# Reading mutations in a minibinder against an Artemisia annua polymerase

The target is a protein from Artemisia annua annotated as an RNA-directed DNA polymerase, and the sequence used here may be just one domain of it.

Target sequence: MDFSNLNAFEWCSWIPNKCNIFGWRAEMGRIPTASALRKRNIQIADSLCVLCESAEENVDHLFSGCIFASRLWQHISTWCKVPNIFVFSFKDLLDLHNFVGLSGKKKEIFYGLMIIVCWCIWRARNSFKFQNKKARMEGIIGEVKVLGFLWAKSRAKLHNSLDQFKTFTIAESEHPVSE

Starting binder, a three-helix design of 72 residues: DAYKPGLKFLKQHAKASKDPVDDVEFILGLVEQNLGNPAYLPTKDMRKNHQKFAKEVKKLLKKVRAEAAAAQ

Computed backbone of the complex, before any changes:
């Protein structure tokens, strides 16, 4: 056990190591957001978040404060039938699984989904920023669902069952969405 | 006060938005849903920050609604 690890980042056993490493680096401020680059005195031409085009990009904005991210989290909350995911910082996103009334394997699955959503946001931001592929809400939601299902199926079988993932994610489909 | 950076982001966004009334109403709806369900805000700090944020967002909503009405 590494007692010298000051980062209290909780690893999620059912998602790939690359997603856990991403979450850990994001919490440490070690992913290359505009604010992280500026703190290292790297000049950048444009510090605006490419998703909302309205505010400076930092980890707290990109994953929680951004209007695009907020609308995405609303869709995720509805799909997962959990309390409305609305927080003021990235650290609060990572802690949220402790506060939404979940326990056991549902809590573990929810935590992994939080990281998957953030990872998909980061990938979409990079594709937009570096390949000019405009981020589409429906595409990000689809990727979250596909990756969440695939990794829960293939990796959660090592835990005992897929039932918690199916229960967690399938429960939203019992009620039609109406306007 | 943890809500303040988020409020700054929303105010900046409202100035740039194509539909600031809809965007501000959306954010207010999220925070009011959480305030209406205490299970979603189990700590005093979470509730306090949501309450303060909601008050400021309501002020912003009145402002953007007035601006939208004047433009018609």
């Amino acid at each position: 056990m590494d007692f010298s690890n000051l980062n209290a980042f909780e690893w999620c056993s059912w998602i790939p190591n690359k997603c856990n490493i991403f979450g850990w680096r994001a919490e440490m401020g070690r992913i290359p957001t505009a604010s992280a680059l500026r703190k290292r005195n790297i000049q950048i031409a444009d510090s605006l978040c490419v998703l909302c085009e309205s505010a400076e990009e930092n980890v707290d904005h990109l994953f929680s404060g951004c209007i695009f991210a907020s609308r995405l989290w609303q869709h995720i909350s509805t799909w997962c039938k959990v309390p409305n995911i609305f927080v003021f910082s990235f650290k609060d996103l990572l802690d949220l699984h402790n506060f939404v009334g979940l326990s056991g394997k549902k809590k573990e699955i929810f935590y992994g989904l939080m990281i998957i959503v953030c990872w998909c946001i980061w990938r979409a931001r990079n594709s937009f920023k570096f390949q000019n592929k405009k981020a589409r809400m429906e595409g990000i939601i689809g990727e979250v669902k596909v990756l969440g299902f695939l990794w829960a199926k293939s990796r959660a079988k090592l835990h005992n069952s897929l039932d918690q993932f199916k229960t967690f994610t399938i429960a939203e489909s019992e009620h039609p969405v109406s306007e | 006060d943890a809500y303040k950076p988020g409020l700054k982001f929303l105010k900046q966004h409202a100035k740039a938005s194509k539909d600031p009334v809809d965007d501000v109403e959306f954010i207010l709806g999220l925070v009011e849903q959480n305030l209406g369900n205490p299970a979603y805000l189990p700590t005093k700090d979470m509730r306090k920050n949501h309450q303060k944020f909601a008050k400021e967002v309501k002020k912003l909503l009145k402002k953007v609604r007035a601006e939208a009405a004047a433009a018609q």

The site combines helical residues of the target, including H61, I67 and R71, with loop residues such as S54, N84, F86 and F88. All structures and changes in binding here are predictions, not measurements. Mutations are always in the binder, and each mutant is made from and compared with the reference, the best design so far.

## 1. Y3K+F53R

What happens when aromatic residues in helices 1 and 3 become positively charged?

Result: Y3K+F53R ranks far lower, and the starting design remains the reference. Originally, Y3 touches target F88, and F53 lies against target F86 and F88. The mutant cannot be placed reliably on the target. Charged side chains probably suit this hydrophobic patch poorly, though the two mutations cannot be judged separately.

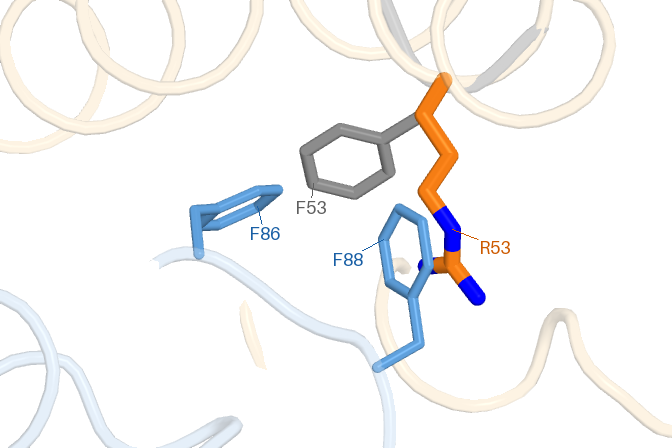
F53R laid onto the reference pose near target F86 and F88, with the old side chain gray, the new one orange and target residues blue. Each close-up shows one of several predicted models, with close polar atoms joined by dashes; the discussion ignores those that don't recur across predictions.

## 2. F9M

How does methionine compare with phenylalanine in helix 1?

Result: F9M is a poorer predicted binder and is dropped. F9 rests against target H61 and G65, whereas methionine keeps H61 and reaches A55 but leaves G65. A flat ring may cover the surface at a glycine better than a flexible chain does.

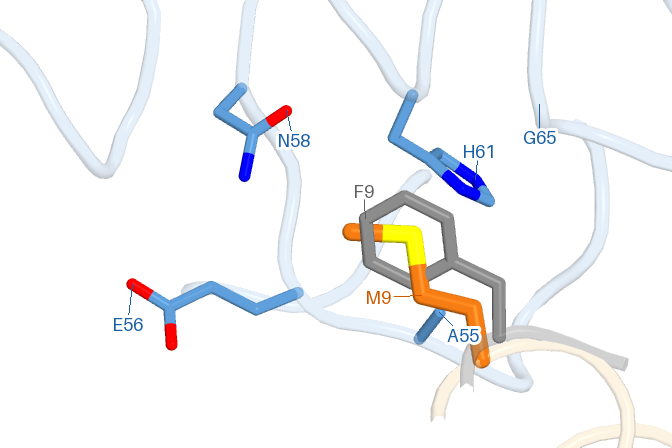
F9M beside target A55, E56, N58, H61 and G65.

## 3. F26S

What does a small polar residue do midway along helix 2?

Result: The modelled interaction gets much weaker with F26S, so the reference stands. F26 spans target I67, S70, R71 and Q74, while serine makes no lasting contact. The ring's broad coverage of this target helix appears important.

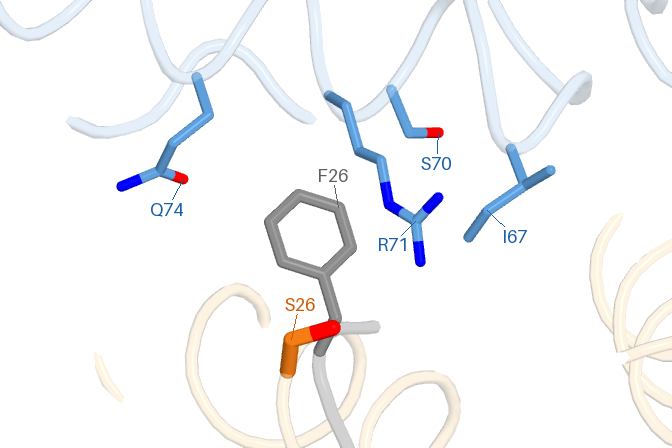
F26S with target I67, S70, R71 and Q74.

## 4. F9W

What follows from a larger ring at position 9?

Result: F9W ranks higher and becomes the reference. Tryptophan retains the contacts with target H61 and G65 and adds A55 and D60. Together with the methionine mutant, this suggests that the spot favors a broad aromatic surface.

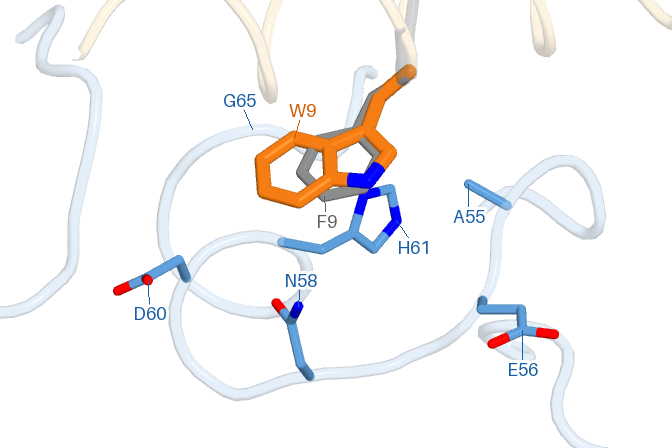
F9W among target A55, E56, N58, D60, H61 and G65.

## 5. H13A

What is the effect of trimming this helix 1 histidine to alanine?

Result: H13A ranks about level and is not adopted. H13 hydrogen-bonds to target S54 and touches I67. Alanine keeps only I67, while binder Q12 picks up target A55. The hydrogen bond seems dispensable, or else its loss is offset.

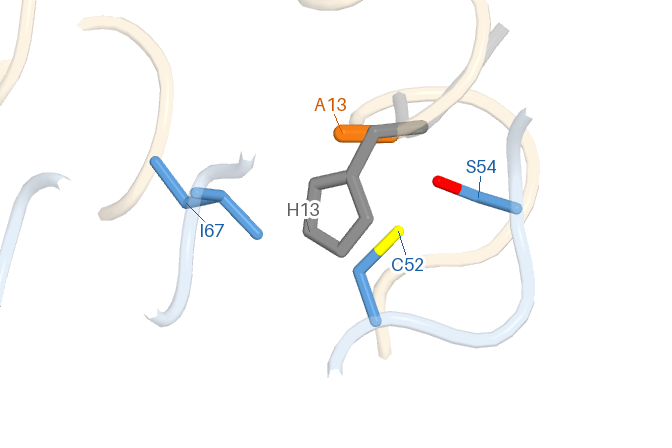
H13A near target C52, S54 and I67.

## 6. H13A+M46Q

How does the same alanine fare alongside a glutamine in helix 3?

Result: H13A+M46Q is a better predicted binder, and both mutations join F9W in the reference. A13 again touches only target I67. M46 has no persistent contact, but Q46 reaches target F99. Elsewhere, binder A39 gains target P83, while binder W9, F26 and P42 lose target A55, I67 and F99, respectively. Since H13A alone is neutral, M46Q probably supplies the gain, at least in this pairing.

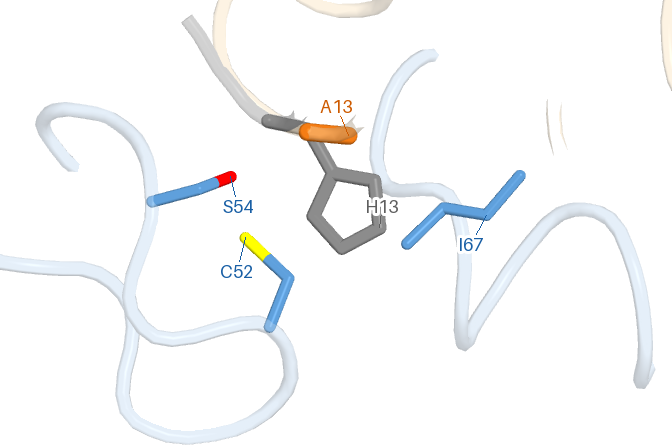
H13A in the double mutant, with target C52, S54 and I67.

## 7. A13E+L30I

What about an acid in helix 1 together with isoleucine in helix 2?

Result: Predicted binding is essentially unchanged for A13E+L30I, and the reference stays. E13 extends beyond target I67 to C52, S54 and C66, and hydrogen-bonds to the I67 backbone. I30 preserves leucine's backbone hydrogen bond with target N84 and trades Q74 for F86. Binder W9 gains target A55 and E56, but binder Q46 loses F99. Additional contacts need not raise the ranking.

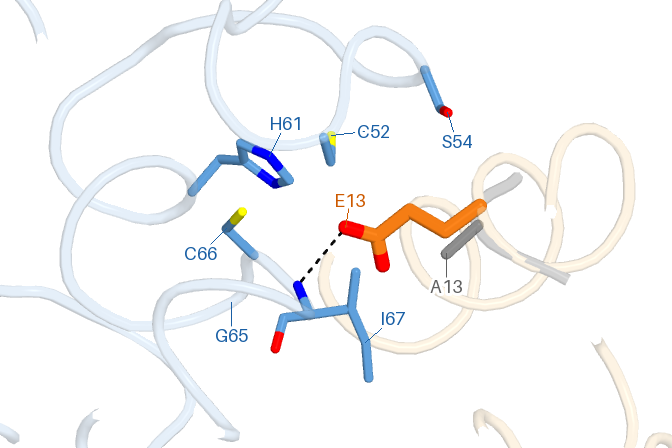
A13E with target C52, S54, H61, G65, C66 and I67.

## 8. L30D+Q46F

What if position 30 becomes acidic and position 46 aromatic?

Result: L30D+Q46F is expected to hurt and is set aside. D30 hydrogen-bonds to target N84 but gives up leucine's contact with Q74. F46 meets target V87 and D92 instead of F99. Placing a charge where leucine sat may be costly, but either mutation could be responsible.

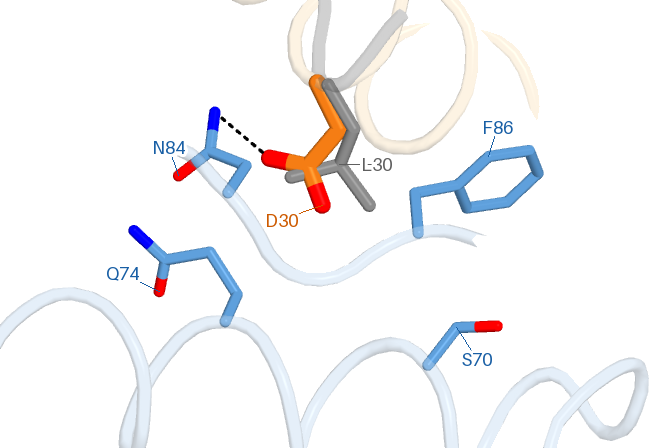
L30D near target S70, Q74, N84 and F86.

## 9. D22G+F26Q

How does helix 2 respond to glycine and glutamine at these positions?

Result: D22G+F26Q ranks far below the reference and is discarded. D22 normally forms a salt bridge with target R71, while F26 covers target S70, R71 and Q74. The mutant has no dependable binding position. Losing the ring plausibly matters, as with F26S, but glycine also removes a charge and may destabilize the helix.

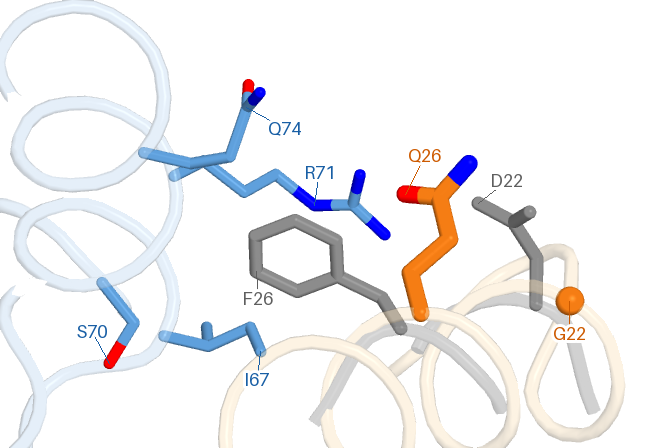
F26Q and D22G laid onto the reference pose, with target I67, S70, R71 and Q74.

## 10. Q12F

What does a phenylalanine do at position 12 of helix 1?

Result: Q12F makes little difference to the ranking and is not kept. Both side chains touch target S54 and A55. These small loop residues may offer a ring little extra surface to bury.

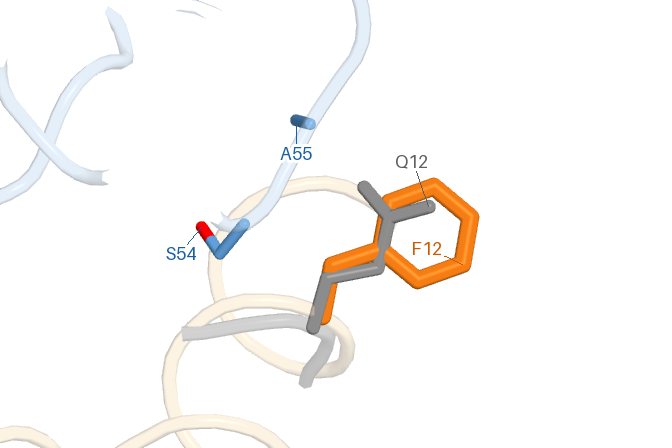
Q12F next to target S54 and A55.

## 11. N34Q

What comes of lengthening this helix 2 amide by one carbon?

Result: With N34Q the modelled interaction gets weaker, so asparagine stays. N34 touches target N84 and hydrogen-bonds to its backbone. Glutamine does the same with both N84 and F86, but binder L30 loses its backbone hydrogen bond with target N84. The longer side chain may disturb the local fit.

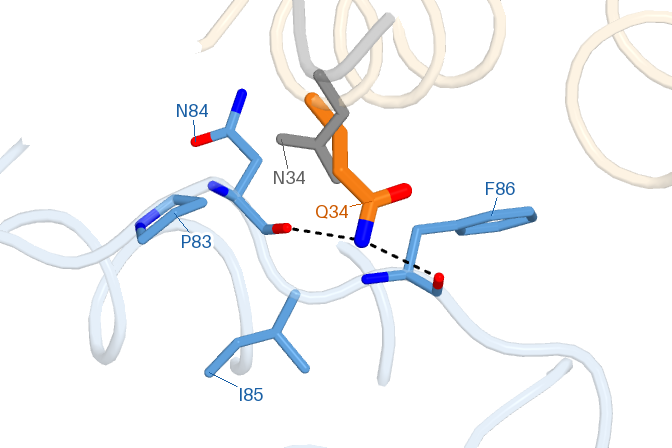
N34Q beside target P83, N84, I85 and F86.

## 12. A2R+F53L

How do arginine near the N-terminus and leucine in helix 3 perform together?

Result: A2R+F53L is a much poorer predicted binder and is not retained. R2 rests on target F88, which alanine only grazes. L53 keeps target F88 but loses F86. Binder Y3 also leaves target F88, and binder L30 loses its hydrogen bond with target N84. Disruption around the target's aromatic pair is a likely cause, though this mutant alone cannot apportion it.

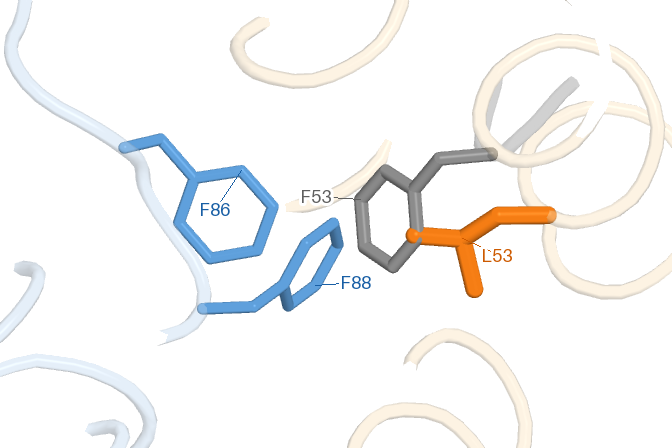
F53L in the double mutant, with target F86 and F88.

## 13. A39F

What happens with a bulky ring in the loop between helices 2 and 3?

Result: A39F ranks much like the reference, which is unchanged. Phenylalanine touches target P83 just as alanine does, and binder N37 now reaches it too. The extra bulk seems tolerated without benefit.

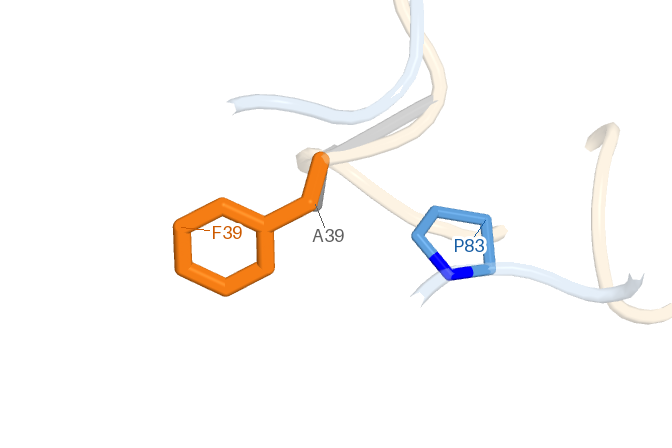
A39F beside target P83.

## 14. F53L

What does leucine at position 53 do by itself?

Result: F53L ranks lower and is left out. It again holds target F88 and loses F86. Binder L30 picks up target F86, but binder N34 loses target N84. Leucine apparently cannot span both target rings as phenylalanine does. The larger drop in mutant 12 suggests that A2R adds a cost there.

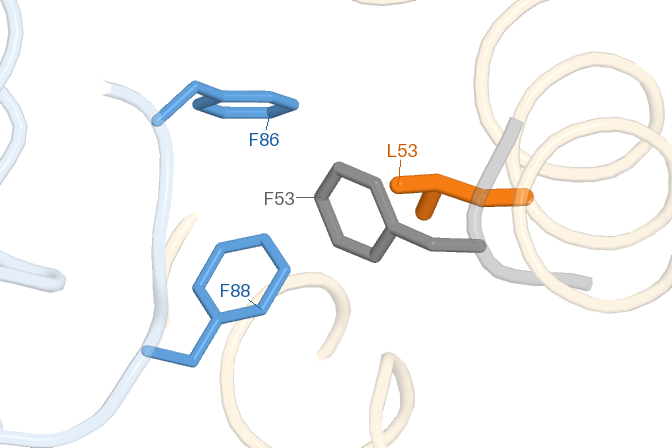
F53L alone, with target F86 and F88.

## 15. D22E+F53Y

What is the effect of a longer acid at 22 and tyrosine at 53?

Result: D22E+F53Y is expected neither to help nor to hurt, and the reference remains. E22 maintains the salt bridge with target R71, and Y53, like F53, touches target F86 and F88. Preserving the charge and the ring probably explains the tolerance.

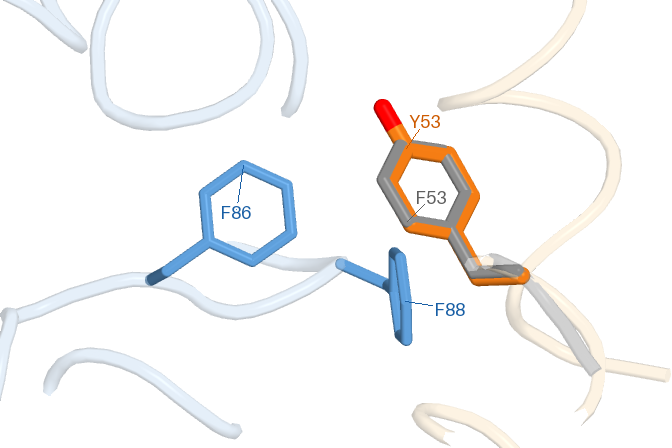
F53Y against target F86 and F88.

## 16. H50R

How does arginine compare with histidine in helix 3?

Result: H50R is expected to hurt, so histidine is retained. Arginine keeps the hydrogen bond to the target F86 backbone and the contact with F88, and also lies against F86. Those local contacts do not explain the drop. Losses elsewhere might, including the backbone hydrogen bond between binder L41 and target F99.

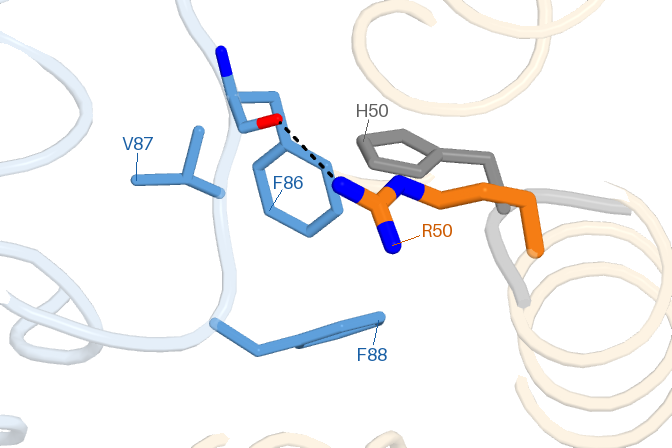
H50R with target F86, V87 and F88.

## The final design

The best design is mutant 6, which carries F9W+H13A+M46Q. It ranks far higher than the start, and its interface is predicted with confidence.

Final sequence: DAYKPGLKWLKQAAKASKDPVDDVEFILGLVEQNLGNPAYLPTKDQRKNHQKFAKEVKKLLKKVRAEAAAAQ

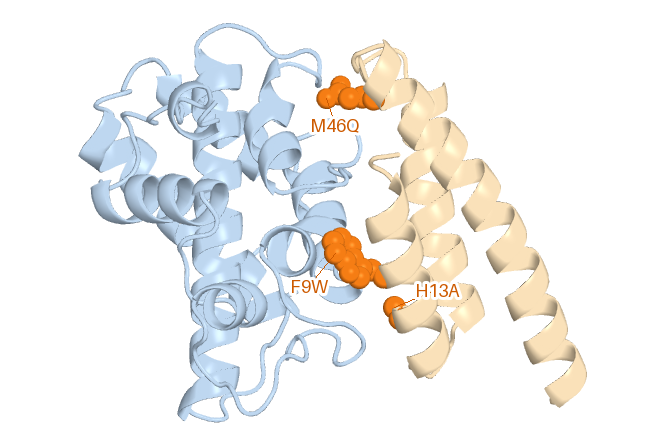
The final complex, with the target pale blue, the binder pale orange and side chains that differ from the start as orange spheres.

## What the target wants

The predictions favor three aromatic anchors in the binder: tryptophan at 9 over target D60, H61 and G65, phenylalanine at 26 across target S70, R71 and Q74, and phenylalanine or probably tyrosine at 53 against target F86 and F88.

Around these, the favored design keeps acids at 22 and 23 facing target R71, hydrophobic side chains at 27, 30 and 31, and tyrosine at 3 beside target F88. Several of these are supported only by contacts or combined mutations. Asparagine at 34 and histidine at 50 hydrogen-bond to the target's loop backbone and outrank the longer replacements tried. Glutamine at 46, beside target F99, is preferred to methionine when paired with A13.

Binder positions 12, 13 and 39 appear permissive. The predictions argue against replacing the anchor rings with non-aromatic side chains and, less conclusively, against adding positive charge near target F86 and F88 or an acid at binder position 30.